# Substitutions in a nanobody designed against TusB

A glutamine on a strand of the sulfurtransferase TusB, from Pseudomonadota, stood out at this site: three side chains of the starting nanobody formed hydrogen bonds to it. All the structures and binding effects described here were predicted by computation, and none was measured.

The target sequence: MILHTVNKSPSTSNTLQECLYSASSGDSVLFIEDGVYGATSAFKERLRDDLSYFVLQNDAAARGLSACLLTGQCQPVDYSGFVELTEQADSVCSWF

The starting nanobody: EVQLLESGGGEVQPGGSLRLSCAASGFTVSDGIMSWYRQAPGKQREWVSTIYRSGGTYYAESVKGRFTISRDNAKNTLYLQMSSLRAEDTAVYYCARLLGSYGSSYSDGSFVWGQGTLVTVKP

This is the structural model for those sequences.
């Protein structure tokens, strides 16, 4: 299992789409920084149903996105959750 | 087969307390990230709390200080201790496990969900 981190908004960058093309079934995607826009209902049709999605809640809250998050499909985590995900992954792939 | 069964819901007065249980089978609750979610009538399902594999916990701001997530590894059971309940806590509560990090069938955006247990806080 690879953890992919995405830090660019899908509205301004192809970073999320590139990640989704490259990810293997069963991989995890963590939205951080501006990438948290990818965890909103506006972009739910771009997401694969064979991946696990996480969003760094502090970054989403800082952008006023808490009410817009896909809470049934994307798991909010704090910084401790980020560390937990990186420790459990076989490797981490950063998309920027 | 991974299965989650919630129990402990019911009717309670404002300010009251309930403890929800989630019995797990097909995996060990301490081997992954476990969460509670809730869905009020007419609303989207919302995240409530998470316990990480390490035992670290994380809470939504709306429940912080009032709810406590825990687990009993011997009983393979996740708990949510709820106190100081308010009318806005009325919802069906679900426990959940993430699928993509820990291997299982795909459904509902990579989560395994229980059937839910109803908590009603009377106005």

That glutamine was Gln75, and its partners in the binder were Ser35, Tyr37 and Thr50. Nearby, the binder's CDR2 loop lay against the target's Asp78 and the helix carrying Glu84, while CDR3 reached the target's Phe54. Each step made one substitution in the working design, meaning the best design up to that point.

Step 1. Y58R, in CDR2, ranked far lower than the start. The tyrosine had rested on the target's Gln57, Val77 and Asp78, but with arginine the complex could not be placed reliably. A flexible, charged side chain may have suited the valine's surroundings poorly, even with an aspartate close by.

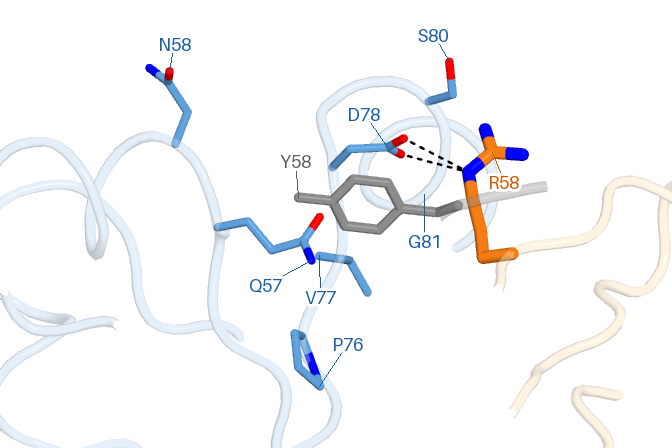
Y58R, with the old side chain in gray, the new one in orange, and target residues including Gln57, Val77 and Asp78 in blue. Each close-up shows one of several predicted models, with close polar atoms joined by dashes; the discussion ignores those that don't recur across predictions.

Step 2. Y58L made the modelled interaction much stronger and entered the working design. Leucine met the same three target residues as tyrosine, but the pose shifted. The binder's framework residues Arg45 and Trp47 gained backbone hydrogen bonds to the target's Gly72 and Thr71, respectively, while a few contacts went, including Thr50's bond to Gln75. The smaller nonpolar side chain probably let the nanobody settle more favorably.

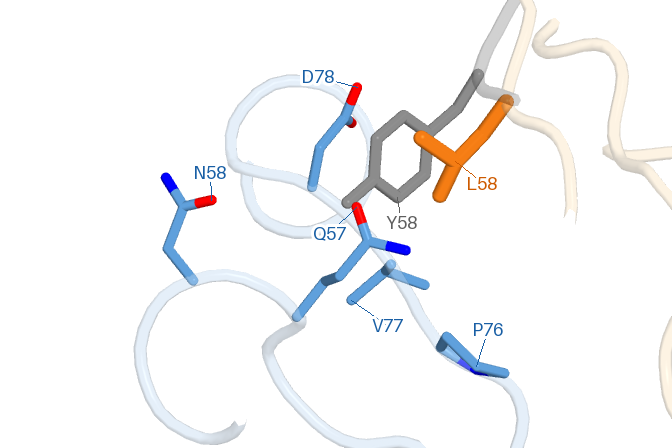
Y58L beside the target's Gln57, Val77 and Asp78.

Step 3. G109F, in CDR3, sharply reduced predicted binding. Glycine had only skimmed the target from Asp49 to Ser52, whereas phenylalanine lay against the target's Met1. The ring may have forced the loop out of a shape that glycine allowed.

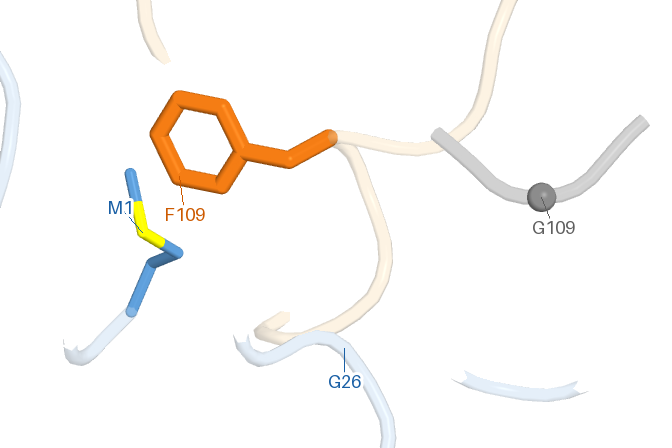
G109F near the target's Met1 and Gly26, with the old binder overlaid on the new pose.

Step 4. G109W was also expected to hurt badly. Tryptophan reached the target's Met1 and Gln88 and made a backbone hydrogen bond to its Ser52, but the binder's Phe111 left the target's Phe54, and Trp47 left Gln75. New contacts at one position apparently did not repay the disturbance around it.

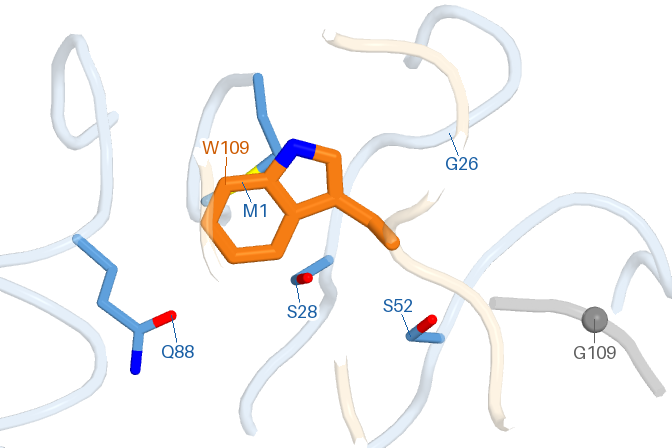
G109W near the target's Met1, Ser52 and Gln88, overlaid in the new pose.

Step 5. R53K, in CDR2, left predicted binding essentially unchanged, so arginine stayed. Lysine kept the backbone hydrogen bond to the target's Glu84 but lost the salt bridge to Glu87, which suggested that this charge pair contributed little.

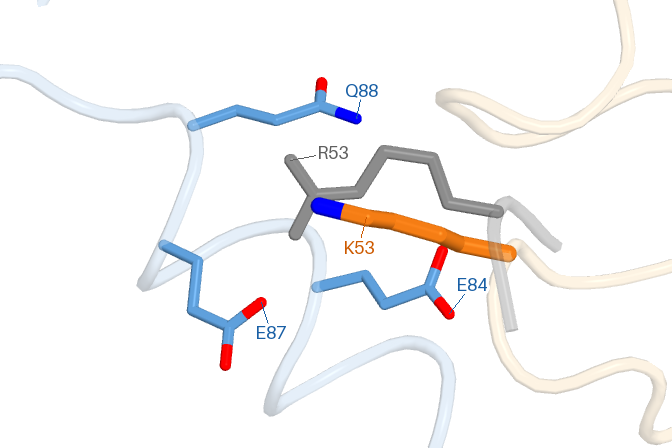
R53K beside the target's Glu84, Glu87 and Gln88.

Step 6. With G109Y, the design ranked far lower. Tyrosine merely grazed the target's Gly26 and Ser52. Meanwhile the binder lost Arg45's backbone bond to Gly72, along with the same Trp47 and Phe111 contacts that tryptophan had cost it.

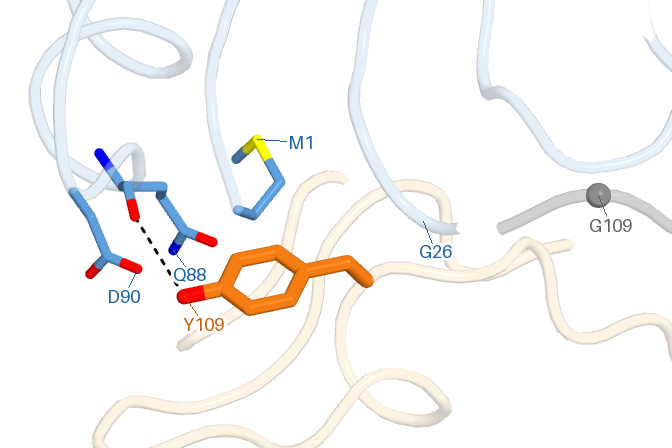
G109Y near the target's Met1, Gly26 and Gln88, overlaid in the new pose.

Step 7. I33T, in CDR1, made the modelled interaction much weaker. Isoleucine had lightly touched the target's Gln75, Glu84, Leu85 and Gln88. Threonine formed a hydrogen bond to Glu84, while the binder's Trp47 lost its backbone bond to Thr71. One polar contact may have been a poor exchange for nonpolar surface here.

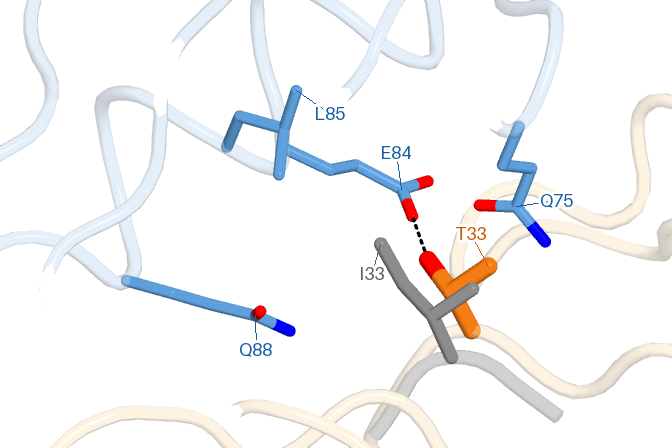
I33T among the target's Gln75, Glu84, Leu85 and Gln88.

Step 8. G109L was expected to give a much weaker binder. Leucine found no lasting contact with the target, and the binder's Phe111 again came away from Phe54. An aliphatic side chain had now fared like the aromatic ones, pointing to a need for glycine's small size or backbone freedom.

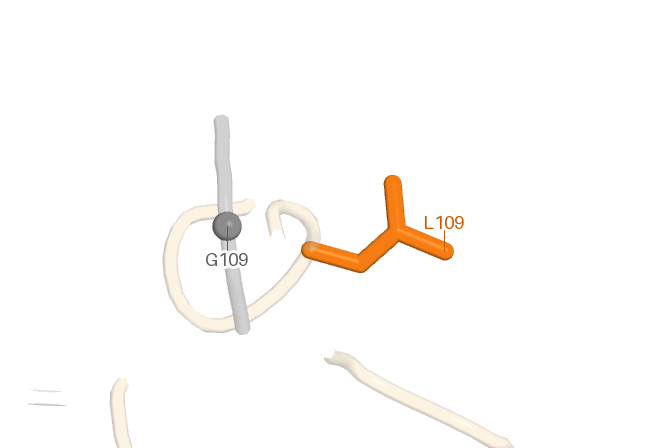
G109L, overlaid in the new pose, with no target residue close enough to draw.

Step 9. D108Y, in CDR3, ranked about level with the working design and was not kept. Aspartate had hardly reached the target's Asp49, whereas tyrosine lay against Met1, Ser28, Gln88 and Ala89 and hydrogen-bonded to the backbone of Leu85. The contacts did not explain why this brought no gain.

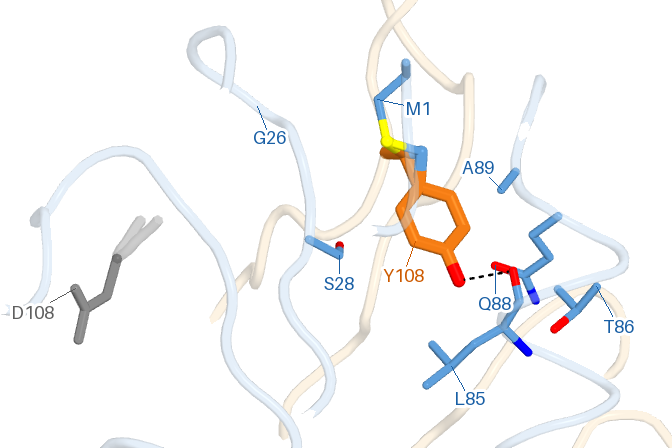
D108Y near the target's Met1, Ser28, Leu85 and Gln88, overlaid in the new pose.

Step 10. I33M improved predicted binding and was carried forward. Where isoleucine had made only glancing contact, methionine settled against the target's Glu84 and Leu85 and formed a backbone hydrogen bond to Glu84. The binder's Ser54 lost its own backbone bond to that glutamate, but Thr50 regained its bond to Gln75, and Tyr37 and Tyr52 added packing. A longer, unbranched nonpolar chain seemed to reach the helix better.

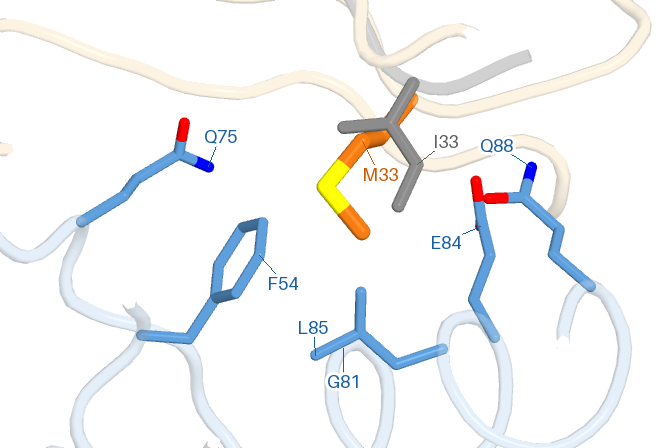
I33M among the target's Phe54, Gln75, Glu84 and Leu85.

Step 11. M33R ranked far lower. Methionine's fit against the target's Glu84 and Leu85 gave way to a complex with no dependable arrangement. Although arginine can pair with glutamate, burying its charge beside the leucine may have cost too much.

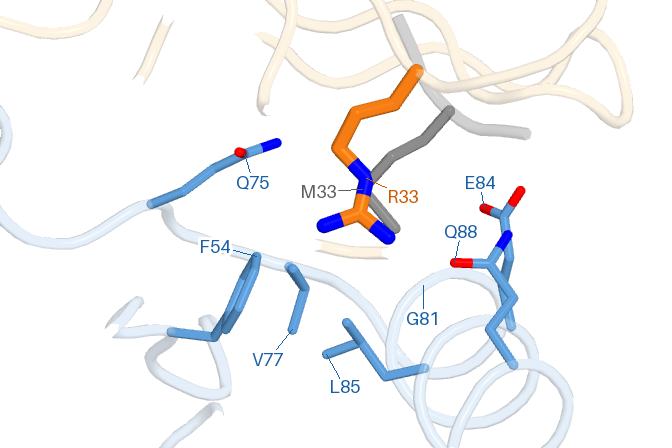
M33R among the target's Phe54, Val77, Glu84 and Leu85.

Step 12. L98F, in CDR3, was expected neither to help nor to hurt, and leucine remained. Phenylalanine kept the contact with the target's Phe54 and added Met1, Leu85 and Gln88. Either hydrophobic side chain appeared to serve, with no evident reward for the extra reach.

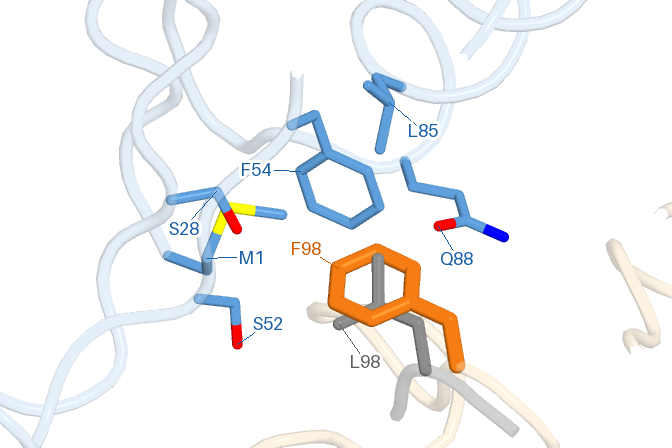
L98F beside the target's Met1, Phe54, Leu85 and Gln88.

Step 13. With S110G, in CDR3, the modelled interaction got stronger, and the substitution joined the working design. Serine had hydrogen-bonded to the backbone of the target's Gly26, while glycine held no consistent contact. Elsewhere, the binder's Tyr106 came to rest on the target's Ser25 and Gly26, Leu98 reached Ser52, and Ser101 let go of Met1. The benefit was probably indirect, with a more pliable loop placing its other side chains better.

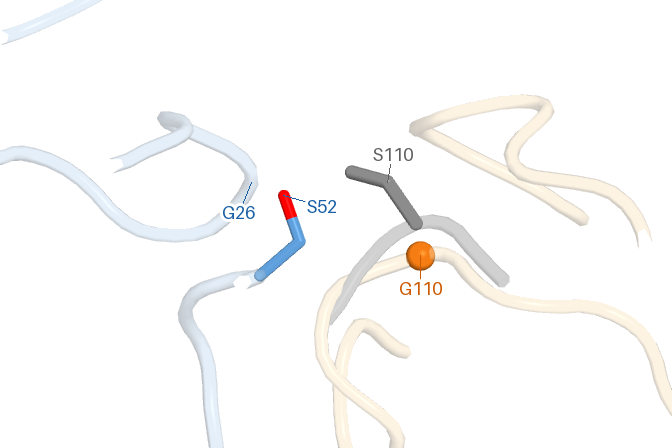
S110G near the target's Gly26 and Ser52.

Step 14. M33I reduced predicted binding, so methionine stayed. Isoleucine touched the target's Glu84 but lacked the backbone bond to it and the packing against Leu85. The binder also lost Tyr37's packing and Thr50's hydrogen bond at Gln75. The preference for methionine thus held after the change in CDR3.

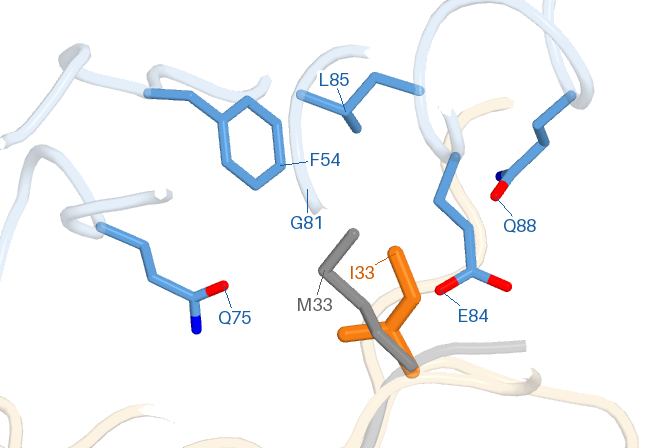
M33I among the target's Gln75, Glu84 and Leu85.

Step 15. Y52N, in CDR2, was expected to make a far weaker binder. Tyrosine had hydrogen-bonded to both the backbone and side chain of the target's Asp78 while lying across Ser80, Gly81 and Glu84. With asparagine the nanobody took a different pose, in which this residue met the target's Ser94 and Trp95. The short amide presumably could not replace a ring and hydroxyl that anchored the original pose.

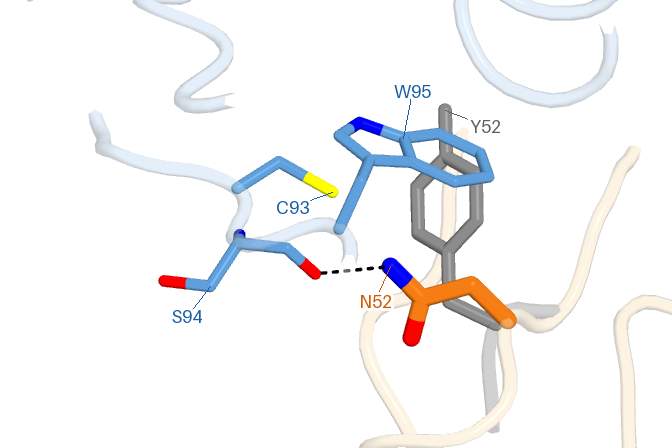
Y52N near the target's Cys93, Ser94 and Trp95, overlaid in the new pose.

Step 16. M33K ranked far below the working design. Methionine had lain against the target's Glu84 and Leu85, but lysine, like arginine, yielded no trustworthy placement. Length alone did not seem to be enough, and a positive charge was likely unwelcome here.

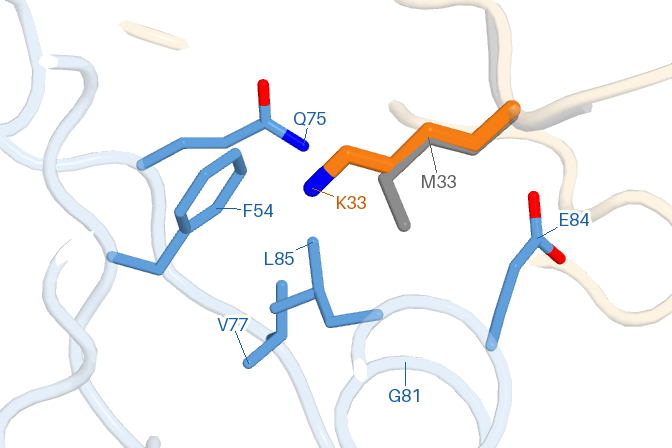
M33K, laid onto the earlier design's pose, near the target's Phe54, Glu84 and Leu85.

The best design overall carried Y58L, I33M and S110G. It ranked far higher than the start, and its interface was predicted with confidence.

Its sequence: EVQLLESGGGEVQPGGSLRLSCAASGFTVSDGMMSWYRQAPGKQREWVSTIYRSGGTLYAESVKGRFTISRDNAKNTLYLQMSSLRAEDTAVYYCARLLGSYGSSYSDGGFVWGQGTLVTVKP

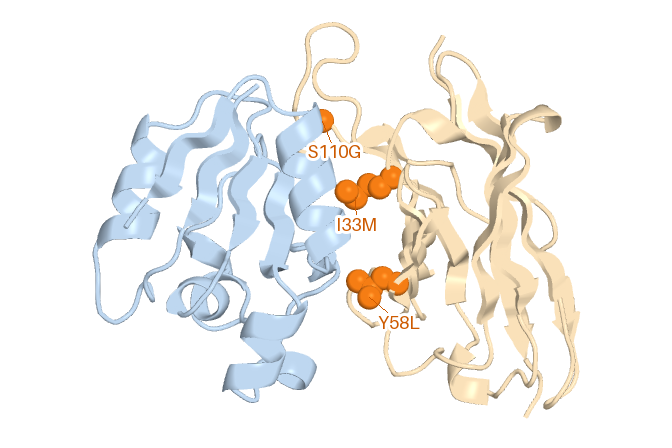
The whole final complex, with the target in pale blue, the binder in pale orange, and the side chains changed by I33M, Y58L and S110G as orange spheres.

So what did this target want from a binder? The predictions favored a polar center, with the binder's Ser35, Tyr37 and Thr50 hydrogen-bonded to the target's Gln75, flanked by Arg45 and Trp47 holding the target's loop at Thr71 and Gly72. Those binder positions were never varied, so their case rested on contacts alone. Among the positions tested, the predictions favored tyrosine at 52 to span the target's Asp78 and the adjoining helix, a compact nonpolar leucine at 58 against Val77, and a long, uncharged methionine at 33 against Glu84 and Leu85. In CDR3 they favored glycines at 109 and 110, with hydrophobic side chains at 98 and 111 resting on the target's Phe54.

The things to avoid, by the same predictions, were positive charge at binder positions 33 and 58, short polar side chains at 33 and 52, and bulk at 109. Extra contacts from larger rings at 98 or 108 brought no predicted advantage.